User: A phenylalanine sits in a loop at this site on a VRR-NUC domain-containing protein. How does the nanobody meet it?

Target: MEEKRIEQKLVRMTSRLGGVALKFISPGCAGVPDRLVLMPGGKAAFVEVKAPGRKPRPLQIRRISQLRRLGFQVFVVDGTDQIEEVLQKIGGDA

Starting nanobody: QVQLQESGGGLVQPGGSLRLSCAASGRISIILIASWFRQAPGKEREFVAVALWNTGRTFYADSVQGRFTVSRDDAKNTVYLQMNSLKPEDTAVYYCAILALLEDGDLGHYWGQGTQVTVSS

In silico complex, binder last:
Amino acid sequence: MEEKRIEQKLVRMTSRLGGVALKFISPGCAGVPDRLVLMPGGKAAFVEVKAPGRKPRPLQIRRISQLRRLGFQVFVVDGTDQIEEVLQKIGGDA
Amino acid sequence: QVQLQESGGGLVQPGGSLRLSCAASGRISIILIASWFRQAPGKEREFVAVALWNTGRTFYADSVQGRFTVSRDDAKNTVYLQMNSLKPEDTAVYYCAILALLEDGDLGHYWGQGTQVTVSS
């Protein structure tokens, strides 16, 4: 319930900035982040949404590490108050 | 190891069409994301299109929206870029990139070598 609210705010705020937060469903690859966020200018990041106070599961932590080693930005958010800052970090100054 | 082979580039007149292919080979368990980028001379590489492999969801750069379409052939591990209504501004080297789960359980992100597209009279 609360996780869904956070995810919905991520989707809305991404859209207001001209991007898209695509649902990332991969049944054959467990532990991938929930969303691929794309912003204007080709900026991209993976975003894992958790209910408040919840942490990524061990497999999710492994996937986050793998993605970061490949050069992708990965954010874990567990509150609606974090979303604006995360989106600024994805889009950067410009 | 994973290798990407791009093909389908060439010279085309304004208003024409081309279909690019990007075939992935190697020890891939599943492809997660396929994307296209392009780089014109003297410019930075720019995003063109992306497809989430499992759902088929796509997203396009504004400059190509409505003219370019990404599709895939799961059986061949191949992604396509259909480019219609081509303009001189589309002239660039086009690169595919694939994020995949490998058979050893690791993730890999791979780029093709690029294929030239030239739109000119």
């Amino acid at each position: 319930m609360e996780e869904k609210r956070i995810e919905q705010k991520l989707v809305r705020m991404t859209s207001r900035l001209g991007g898209v937060a695509l649902k990332f469903i991969s049944p054959g690859c467990a532990g991938v982040p929930d969303r691929l966020v794309l912003m204007p200018g080709g900026k991209a990041a993976f975003v894992e949404v958790k209910a408040p106070g919840r942490k990524p599961r061990p497999l999710q932590i492994r996937r986050i590490s793998q993605l970061r080693r490949l050069g992708f930005q990965v954010f874990v958010v567990d509150g609606t108050d974090q979303i604006e800052e995360v989106l600024q970090k994805i889009g950067g100054d410009a | 190891q994973v290798q990407l082979q791009e093909s389908g580039g060439g010279l085309v007149q304004p208003g024409g069409s081309l279909r690019l292919s990007c075939a992935a080979s190697g020890r891939i368990s599943i492809i997660l994301i396929a994307s296209w980028f392009r780089q014109a001379p003297g410019k930075e590489r720019e995003f063109v299109a992306v497809a989430l492999w499992n759902t088929g969801r796509t997203f396009y750069a504004d400059s190509v929206q409505g003219r370019f379409t990404v599709s895939r052939d799961d059986a061949k591990n191949t992604v396509y870029l259909q480019m219609n209504s081509l303009k001189p501004e589309d002239t660039a080297v086009y690169y595919c990139a694939i994020l995949a789960l490998l058979e050893d359980g690791d993730l890999g992100h791979y780029w093709g070598q690029g294929t030239q597209v030239t739109v000119s009279s």

Advisor: Numbering sequentially along each chain, that is the target's Phe24, met by the binder's Leu32, Ile33 and Leu52. CDR2 also covers neighbouring strands, while CDR3 reaches a helix. All structures and effects on binding here are a model's plausible predictions, not measurements.

User: How does D104S, in CDR3, fare?

Advisor: It ranks higher than the start and becomes the incumbent, the design to beat. Neither aspartate nor serine keeps a steady hold on the target, so contacts don't explain the gain.

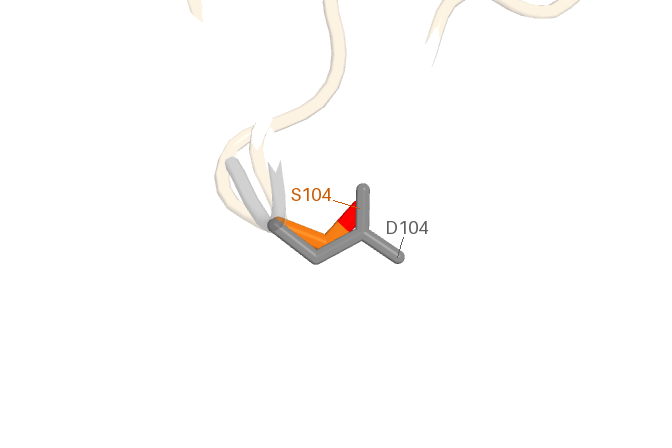
D104S, with no target residue near enough to draw; close-ups show old side chains gray, new ones orange and target residues blue. Here and below, any dashes link polar atoms that lie close in one sampled model; the discussion ignores those that don't recur across predictions.

User: What about I30E+N54E, in CDR1 and CDR2?

Advisor: The pair ranks better and is carried forward. Where Ile30 rested against the target's Gly28, Glu30 hydrogen-bonds to that residue's backbone and to Ser26. Glu54 loses asparagine's hydrogen bond to the target's Ile25 backbone but lies against Ile25 and Pro27. Glu30's bonds may drive the gain, though neither substitution is tested alone.

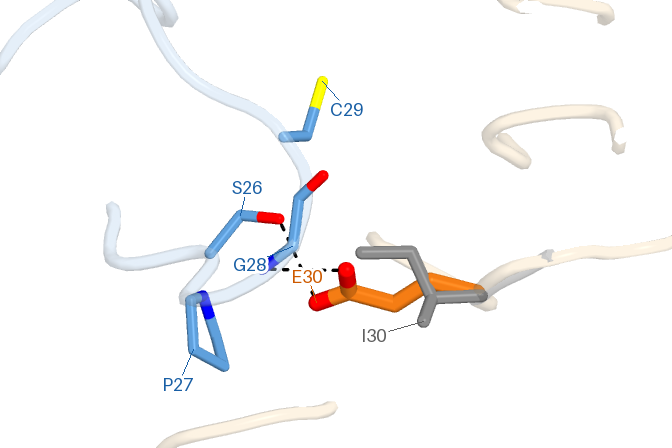
I30E beside target Ser26, Pro27, Gly28 and Cys29.

User: And L99T, in CDR3?

Advisor: That design ranks far lower. Leu99 nestles against the target's Leu67 and Phe72; with threonine, no reliable binding pose emerges. A shorter, more polar side chain probably underfills this greasy patch.

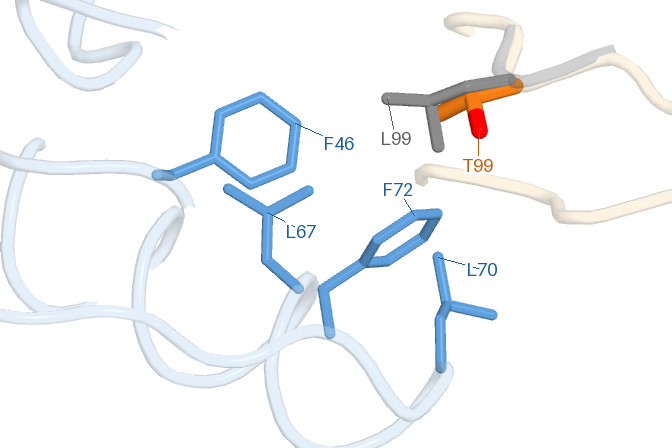
L99T overlaid on the earlier pose, near target Phe46, Leu67, Leu70 and Phe72.

User: What does F59M do in CDR2?

Advisor: It ranks worse. Methionine touches the target's Val20 and Leu38 just as phenylalanine does, but a flexible chain may cover these strand residues less snugly than a flat ring.

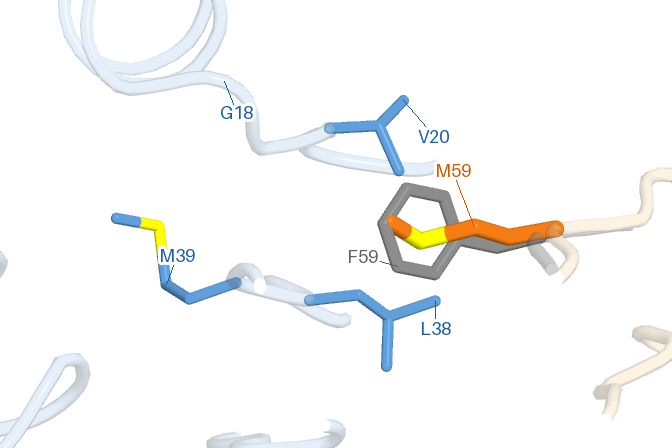
F59M beside target Val20, Leu38 and Met39.

User: And F59L+L101V?

Advisor: Together they rank far worse. Leu59 keeps the target's Leu38 but loses Val20. Val101 still meets the target's Cys29, as leucine did, while the binder's Leu32 loses it. Both smaller side chains could contribute.

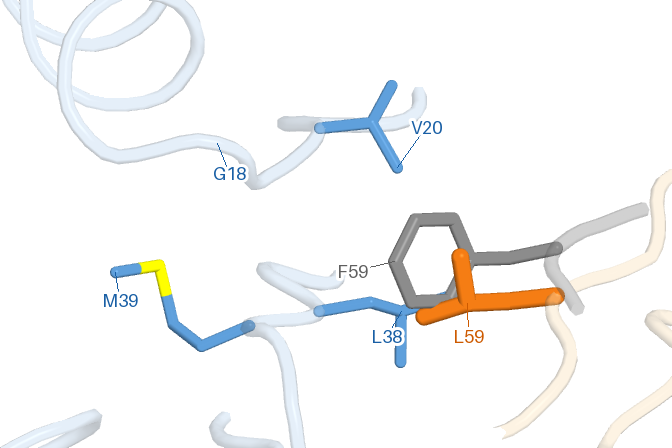
F59L beside target Val20, Leu38 and Met39.

User: What comes of L52R+R57G, both in CDR2?

Advisor: The design ranks far below the incumbent. Leu52 sits against the target's Leu22 and Phe24, and Arg57 against Leu22; the variant has no dependable pose. Charge on a hydrophobic surface and a more flexible loop are both possible causes.

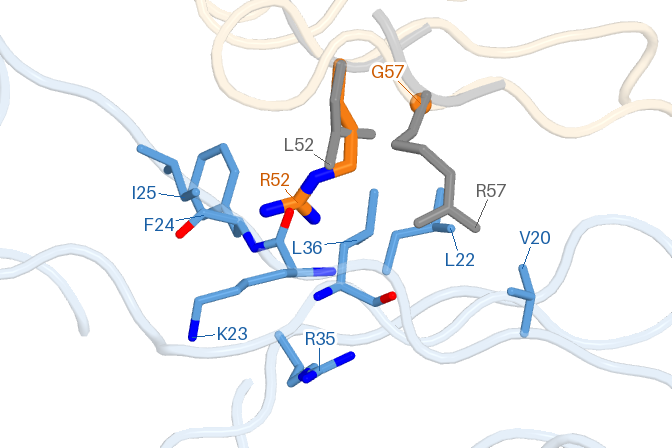
L52R+R57G overlaid on the earlier pose, near target Leu22, Lys23 and Phe24.

User: How about G108L, in CDR3?

Advisor: It ranks much lower. Leucine, like glycine, only grazes the target's Leu70. Meanwhile the binder's Leu99 loses target Leu67, and its Gly105 loses a backbone hydrogen bond to target Arg63. Glycine may permit a loop shape that leucine disturbs.

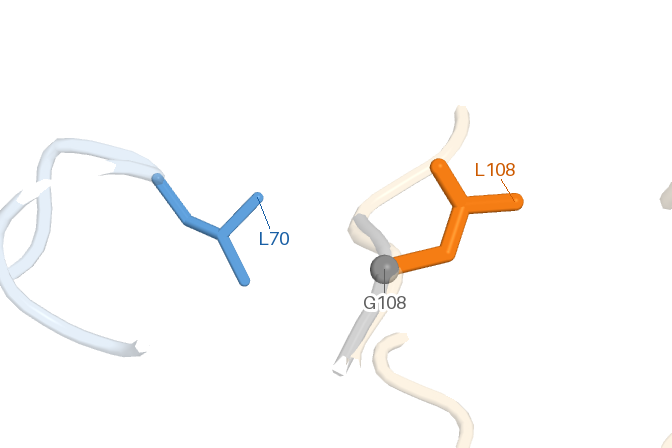
G108L beside target Leu70.

User: Where does E30I+E54R land?

Advisor: Far lower in the ranking. Restoring Ile30 trades the hydrogen bonds to target Ser26 and Gly28 for simple contact with Gly28. Arg54 keeps the target's Pro27 but loses Ile25. Either loss could matter, as could removing negative charge opposite a target rich in lysine and arginine.

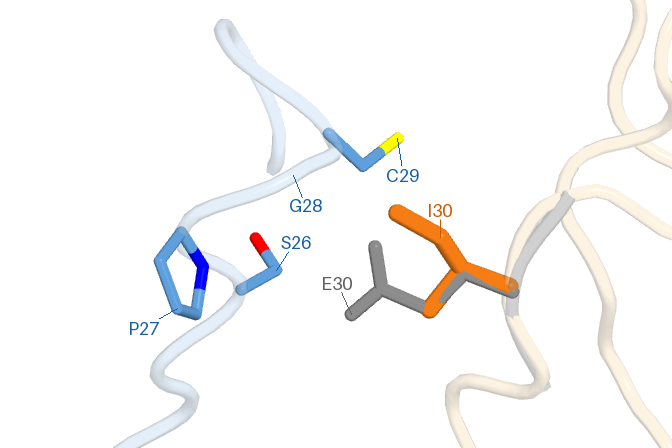
E30I beside target Ser26, Pro27 and Gly28.

User: And V50M+L99K, in CDR2 and CDR3?

Advisor: This ranks far worse. Val50 normally touches the target's Leu38, and Leu99 its Leu67 and Phe72, but the variant cannot be placed with confidence. Lysine among hydrophobic residues is a likely cause, consistent with L99T, although Met50's share is unknown.

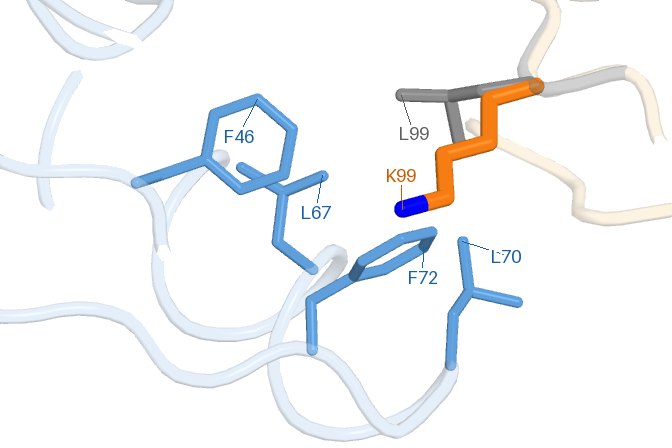
L99K overlaid on the earlier pose, near target Phe46, Leu67 and Phe72.

User: What happens with E30R+R57S?

Advisor: The combination ranks far lower. Arg30 merely brushes the target's Gly28, without glutamate's hydrogen bonds there and at Ser26. Ser57 keeps arginine's contact with target Leu22, while the binder's Leu99 slips off target Phe72. The lost bonds look suspect, but this pair cannot settle that.

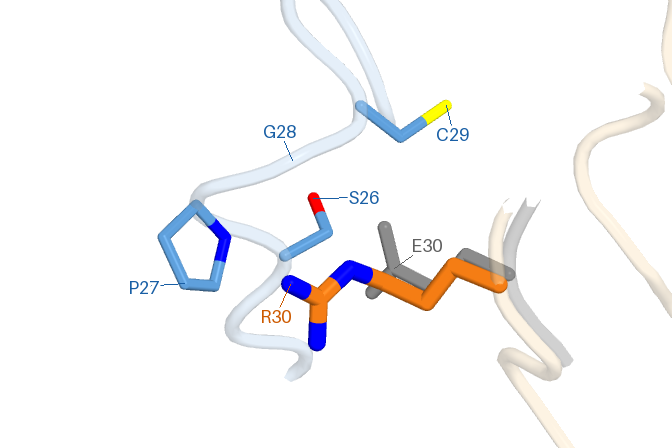
E30R beside target Ser26, Pro27 and Gly28.

User: How does L52S do?

Advisor: It ranks far worse. Leucine's fit against the target's Leu22 and Phe24 gives way to an uncertain pose. Since small serine and the earlier design with large arginine both fare poorly, this position seems to need nonpolar bulk.

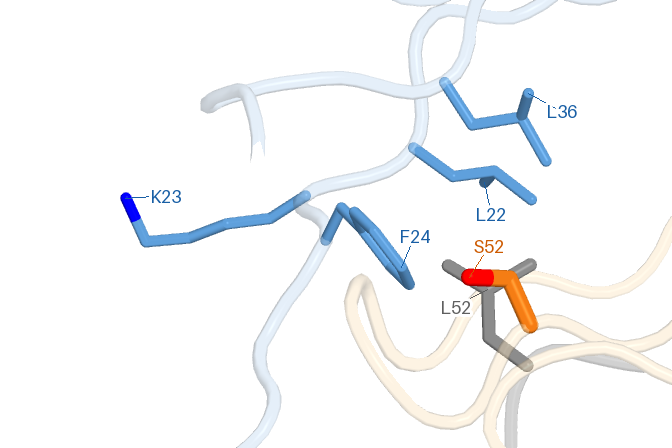
L52S overlaid on the earlier pose, near target Leu22, Phe24 and Leu36.

User: What about L107N, in CDR3?

Advisor: The design ranks much worse. Leu107 lies along the target helix at Gln66 and Leu67, and no trustworthy pose remains with asparagine. The two are similar in size, so polarity is the likelier problem.

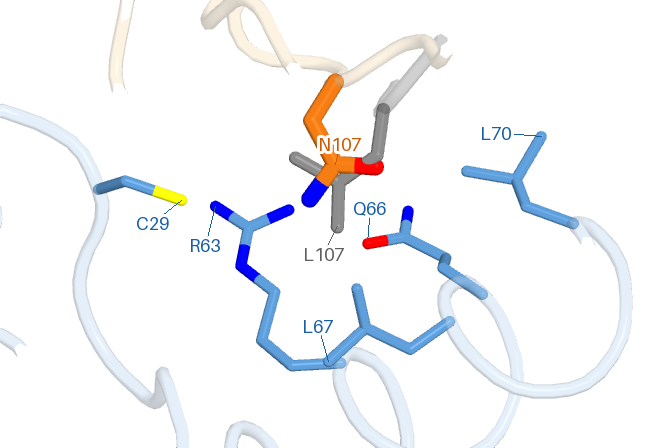
L107N overlaid on the earlier pose, near target Arg63, Gln66 and Leu67.

User: And L107P+G108E?

Advisor: They rank far lower. The prediction settles on no convincing arrangement to replace Leu107's contacts with target Gln66 and Leu67, or Gly108's light touch on Leu70. Proline restricts the backbone and glutamate removes glycine's freedom, so either could distort CDR3.

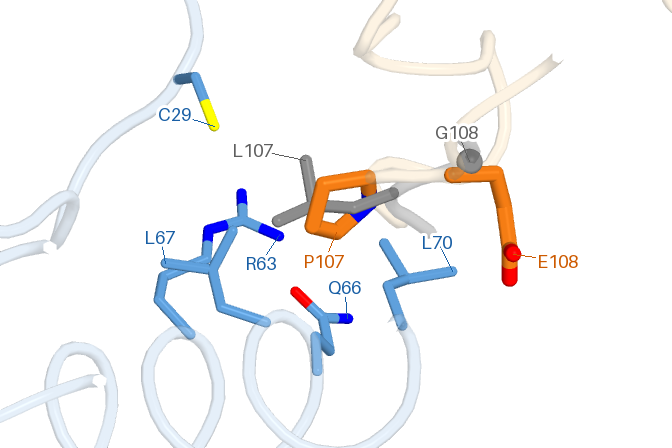
L107P+G108E overlaid on the earlier pose, near target Gln66, Leu67 and Leu70.

User: What does L32V do in CDR1?

Advisor: It ranks far below the incumbent. Valine still reaches the target's Phe24 and Cys29. The binder's Glu30 gains contact with target Gly28, while its Leu99 loses Phe72. The shorter side chain may shift the fit, but contacts hardly explain so large a drop.

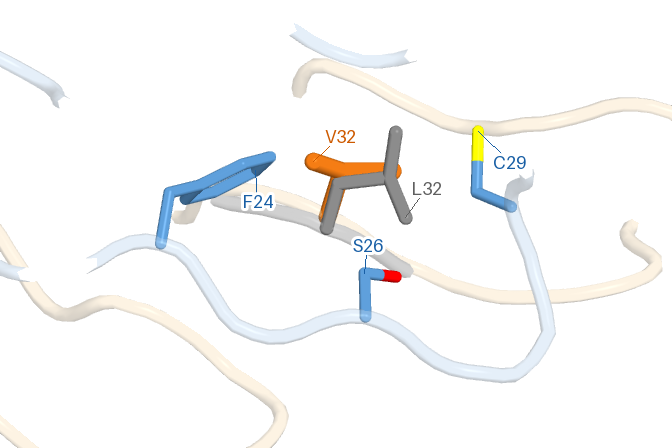
L32V beside target Phe24, Ser26 and Cys29.

User: And R57S by itself?

Advisor: This ranks higher and becomes the incumbent. Serine touches the target's Leu22 as arginine did, so the benefit may come from shedding bulk or positive charge. It also points to E30R as the damaging half of E30R+R57S.

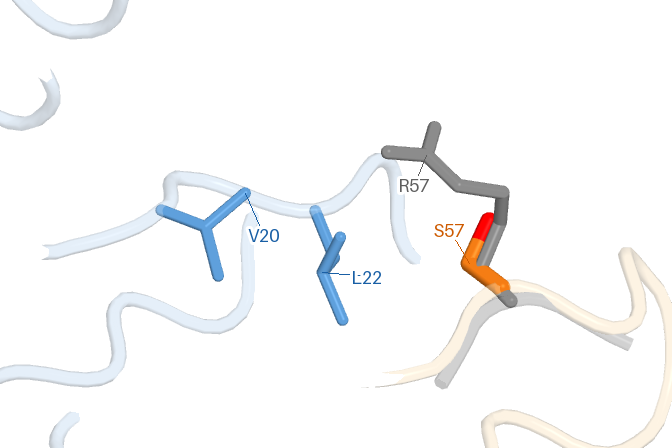
R57S beside target Val20 and Leu22.

User: How does H109D, in CDR3, compare?

Advisor: It ranks far worse. His109 leans on the target's Leu70 and Phe72, whereas aspartate leaves the pose unresolved. A ring presumably suits these nonpolar neighbours better than a small carboxylate that needs water.

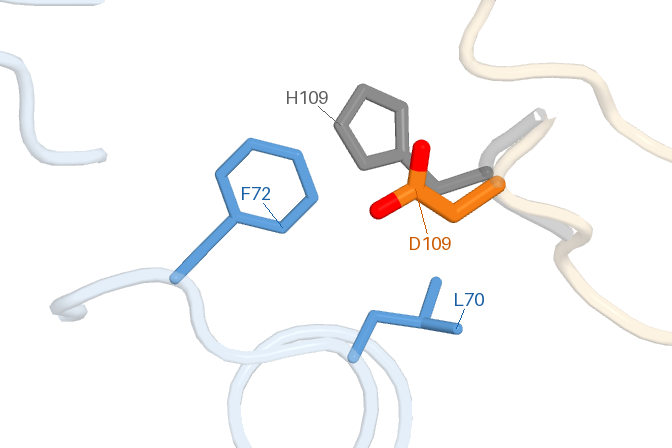
H109D overlaid on the earlier pose, near target Leu70 and Phe72.

User: What of T55I+T58M, in CDR2?

Advisor: That pair ranks much lower. Ile55 retains threonine's contact with target Ile25, but Met58 loses Thr58's faint touch on Leu22. The binder's Glu30 also loses its bond to the Gly28 backbone, Ser57 leaves Leu22, and Phe59 leaves the target's Gly19. This suggests a wider shift, attributable to neither substitution alone.

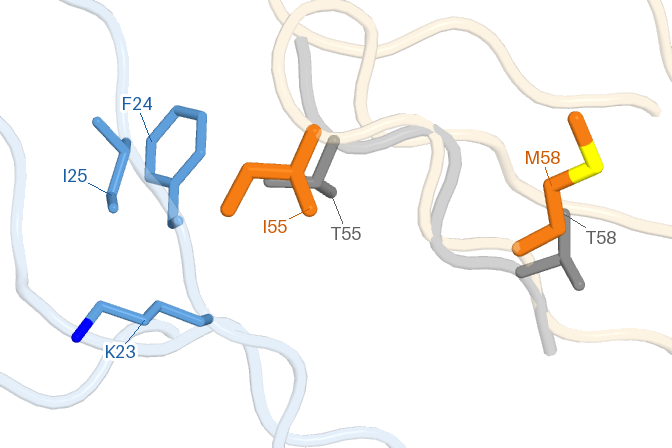
T55I+T58M near target Lys23, Phe24 and Ile25.

User: And E54Y+L101Y?

Advisor: The design ranks better and takes over as incumbent. Tyr54 keeps glutamate's contacts with target Ile25 and Pro27, while Tyr101 adds Gly28 to leucine's contact with Cys29. The binder's Gly105 switches its backbone hydrogen bond from target Arg63 to Gln66. Broad rings may cover the target loop better, though their separate contributions are unknown.

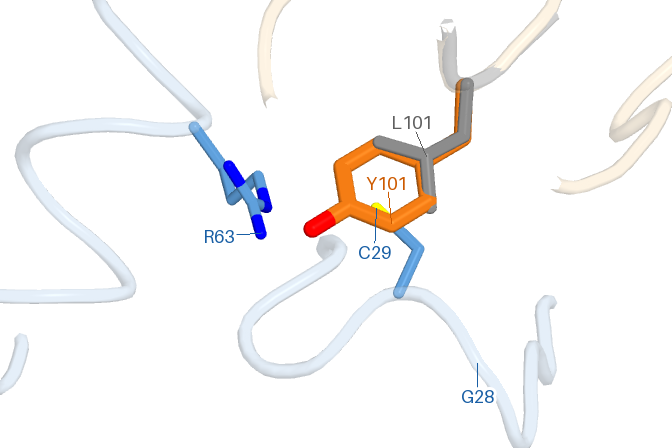
L101Y beside target Gly28, Cys29 and Arg63.

User: What does Y101F change?

Advisor: It ranks about level, so Tyr101 stays. Phenylalanine keeps the target's Gly28 and Cys29 and also touches Arg63. Tyrosine's hydroxyl therefore seems dispensable.

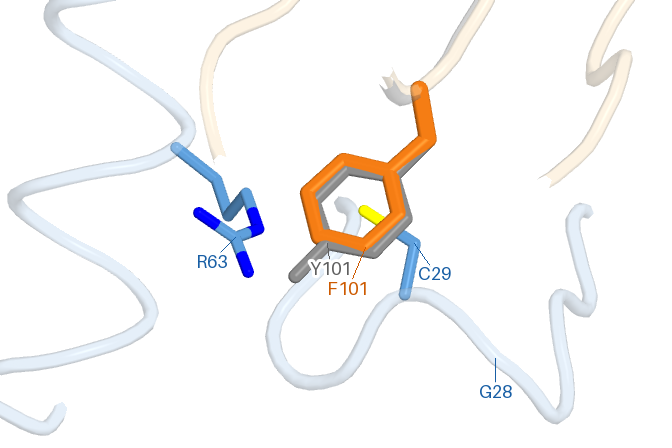
Y101F beside target Gly28, Cys29 and Arg63.

User: Which design comes out best overall?

Advisor: The one carrying I30E+N54Y+R57S+L101Y+D104S. It ranks far higher than the start, and its interface is predicted with confidence.

Final nanobody: QVQLQESGGGLVQPGGSLRLSCAASGRISEILIASWFRQAPGKEREFVAVALWYTGSTFYADSVQGRFTVSRDDAKNTVYLQMNSLKPEDTAVYYCAILAYLESGDLGHYWGQGTQVTVSS

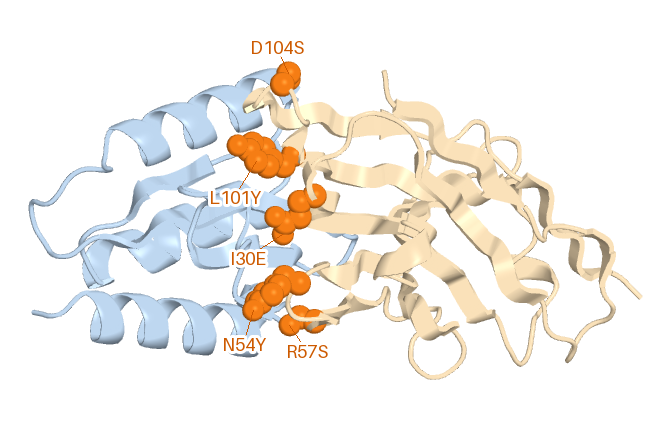
The final complex, with the target pale blue, the binder pale orange and side chains differing from the start as orange spheres.

User: So what does this target want from a binder?

Advisor: The predictions favor hydrophobic coverage of two regions. Around the target's Phe24 and nearby strands, keep the binder's Leu32 and Leu52, with Phe59 over target Val20 and Leu38. Against the target's helix and adjoining Phe72, keep the binder's Leu99, Leu107 and His109, with flexible Gly108 between the last two.

Along the target loop from Ile25 to Cys29, they favor a hydrogen-bond acceptor, glutamate, at binder position 30, and aromatic rings at 54 and 101, although those rings are supported only as a pair. Serine is preferred to the original charged residues at binder positions 57 and 104.

They disfavor arginine at binder position 30, smaller side chains at 32 or 59, replacing Gly108, and polar or charged replacements at 52, 99, 107 or 109.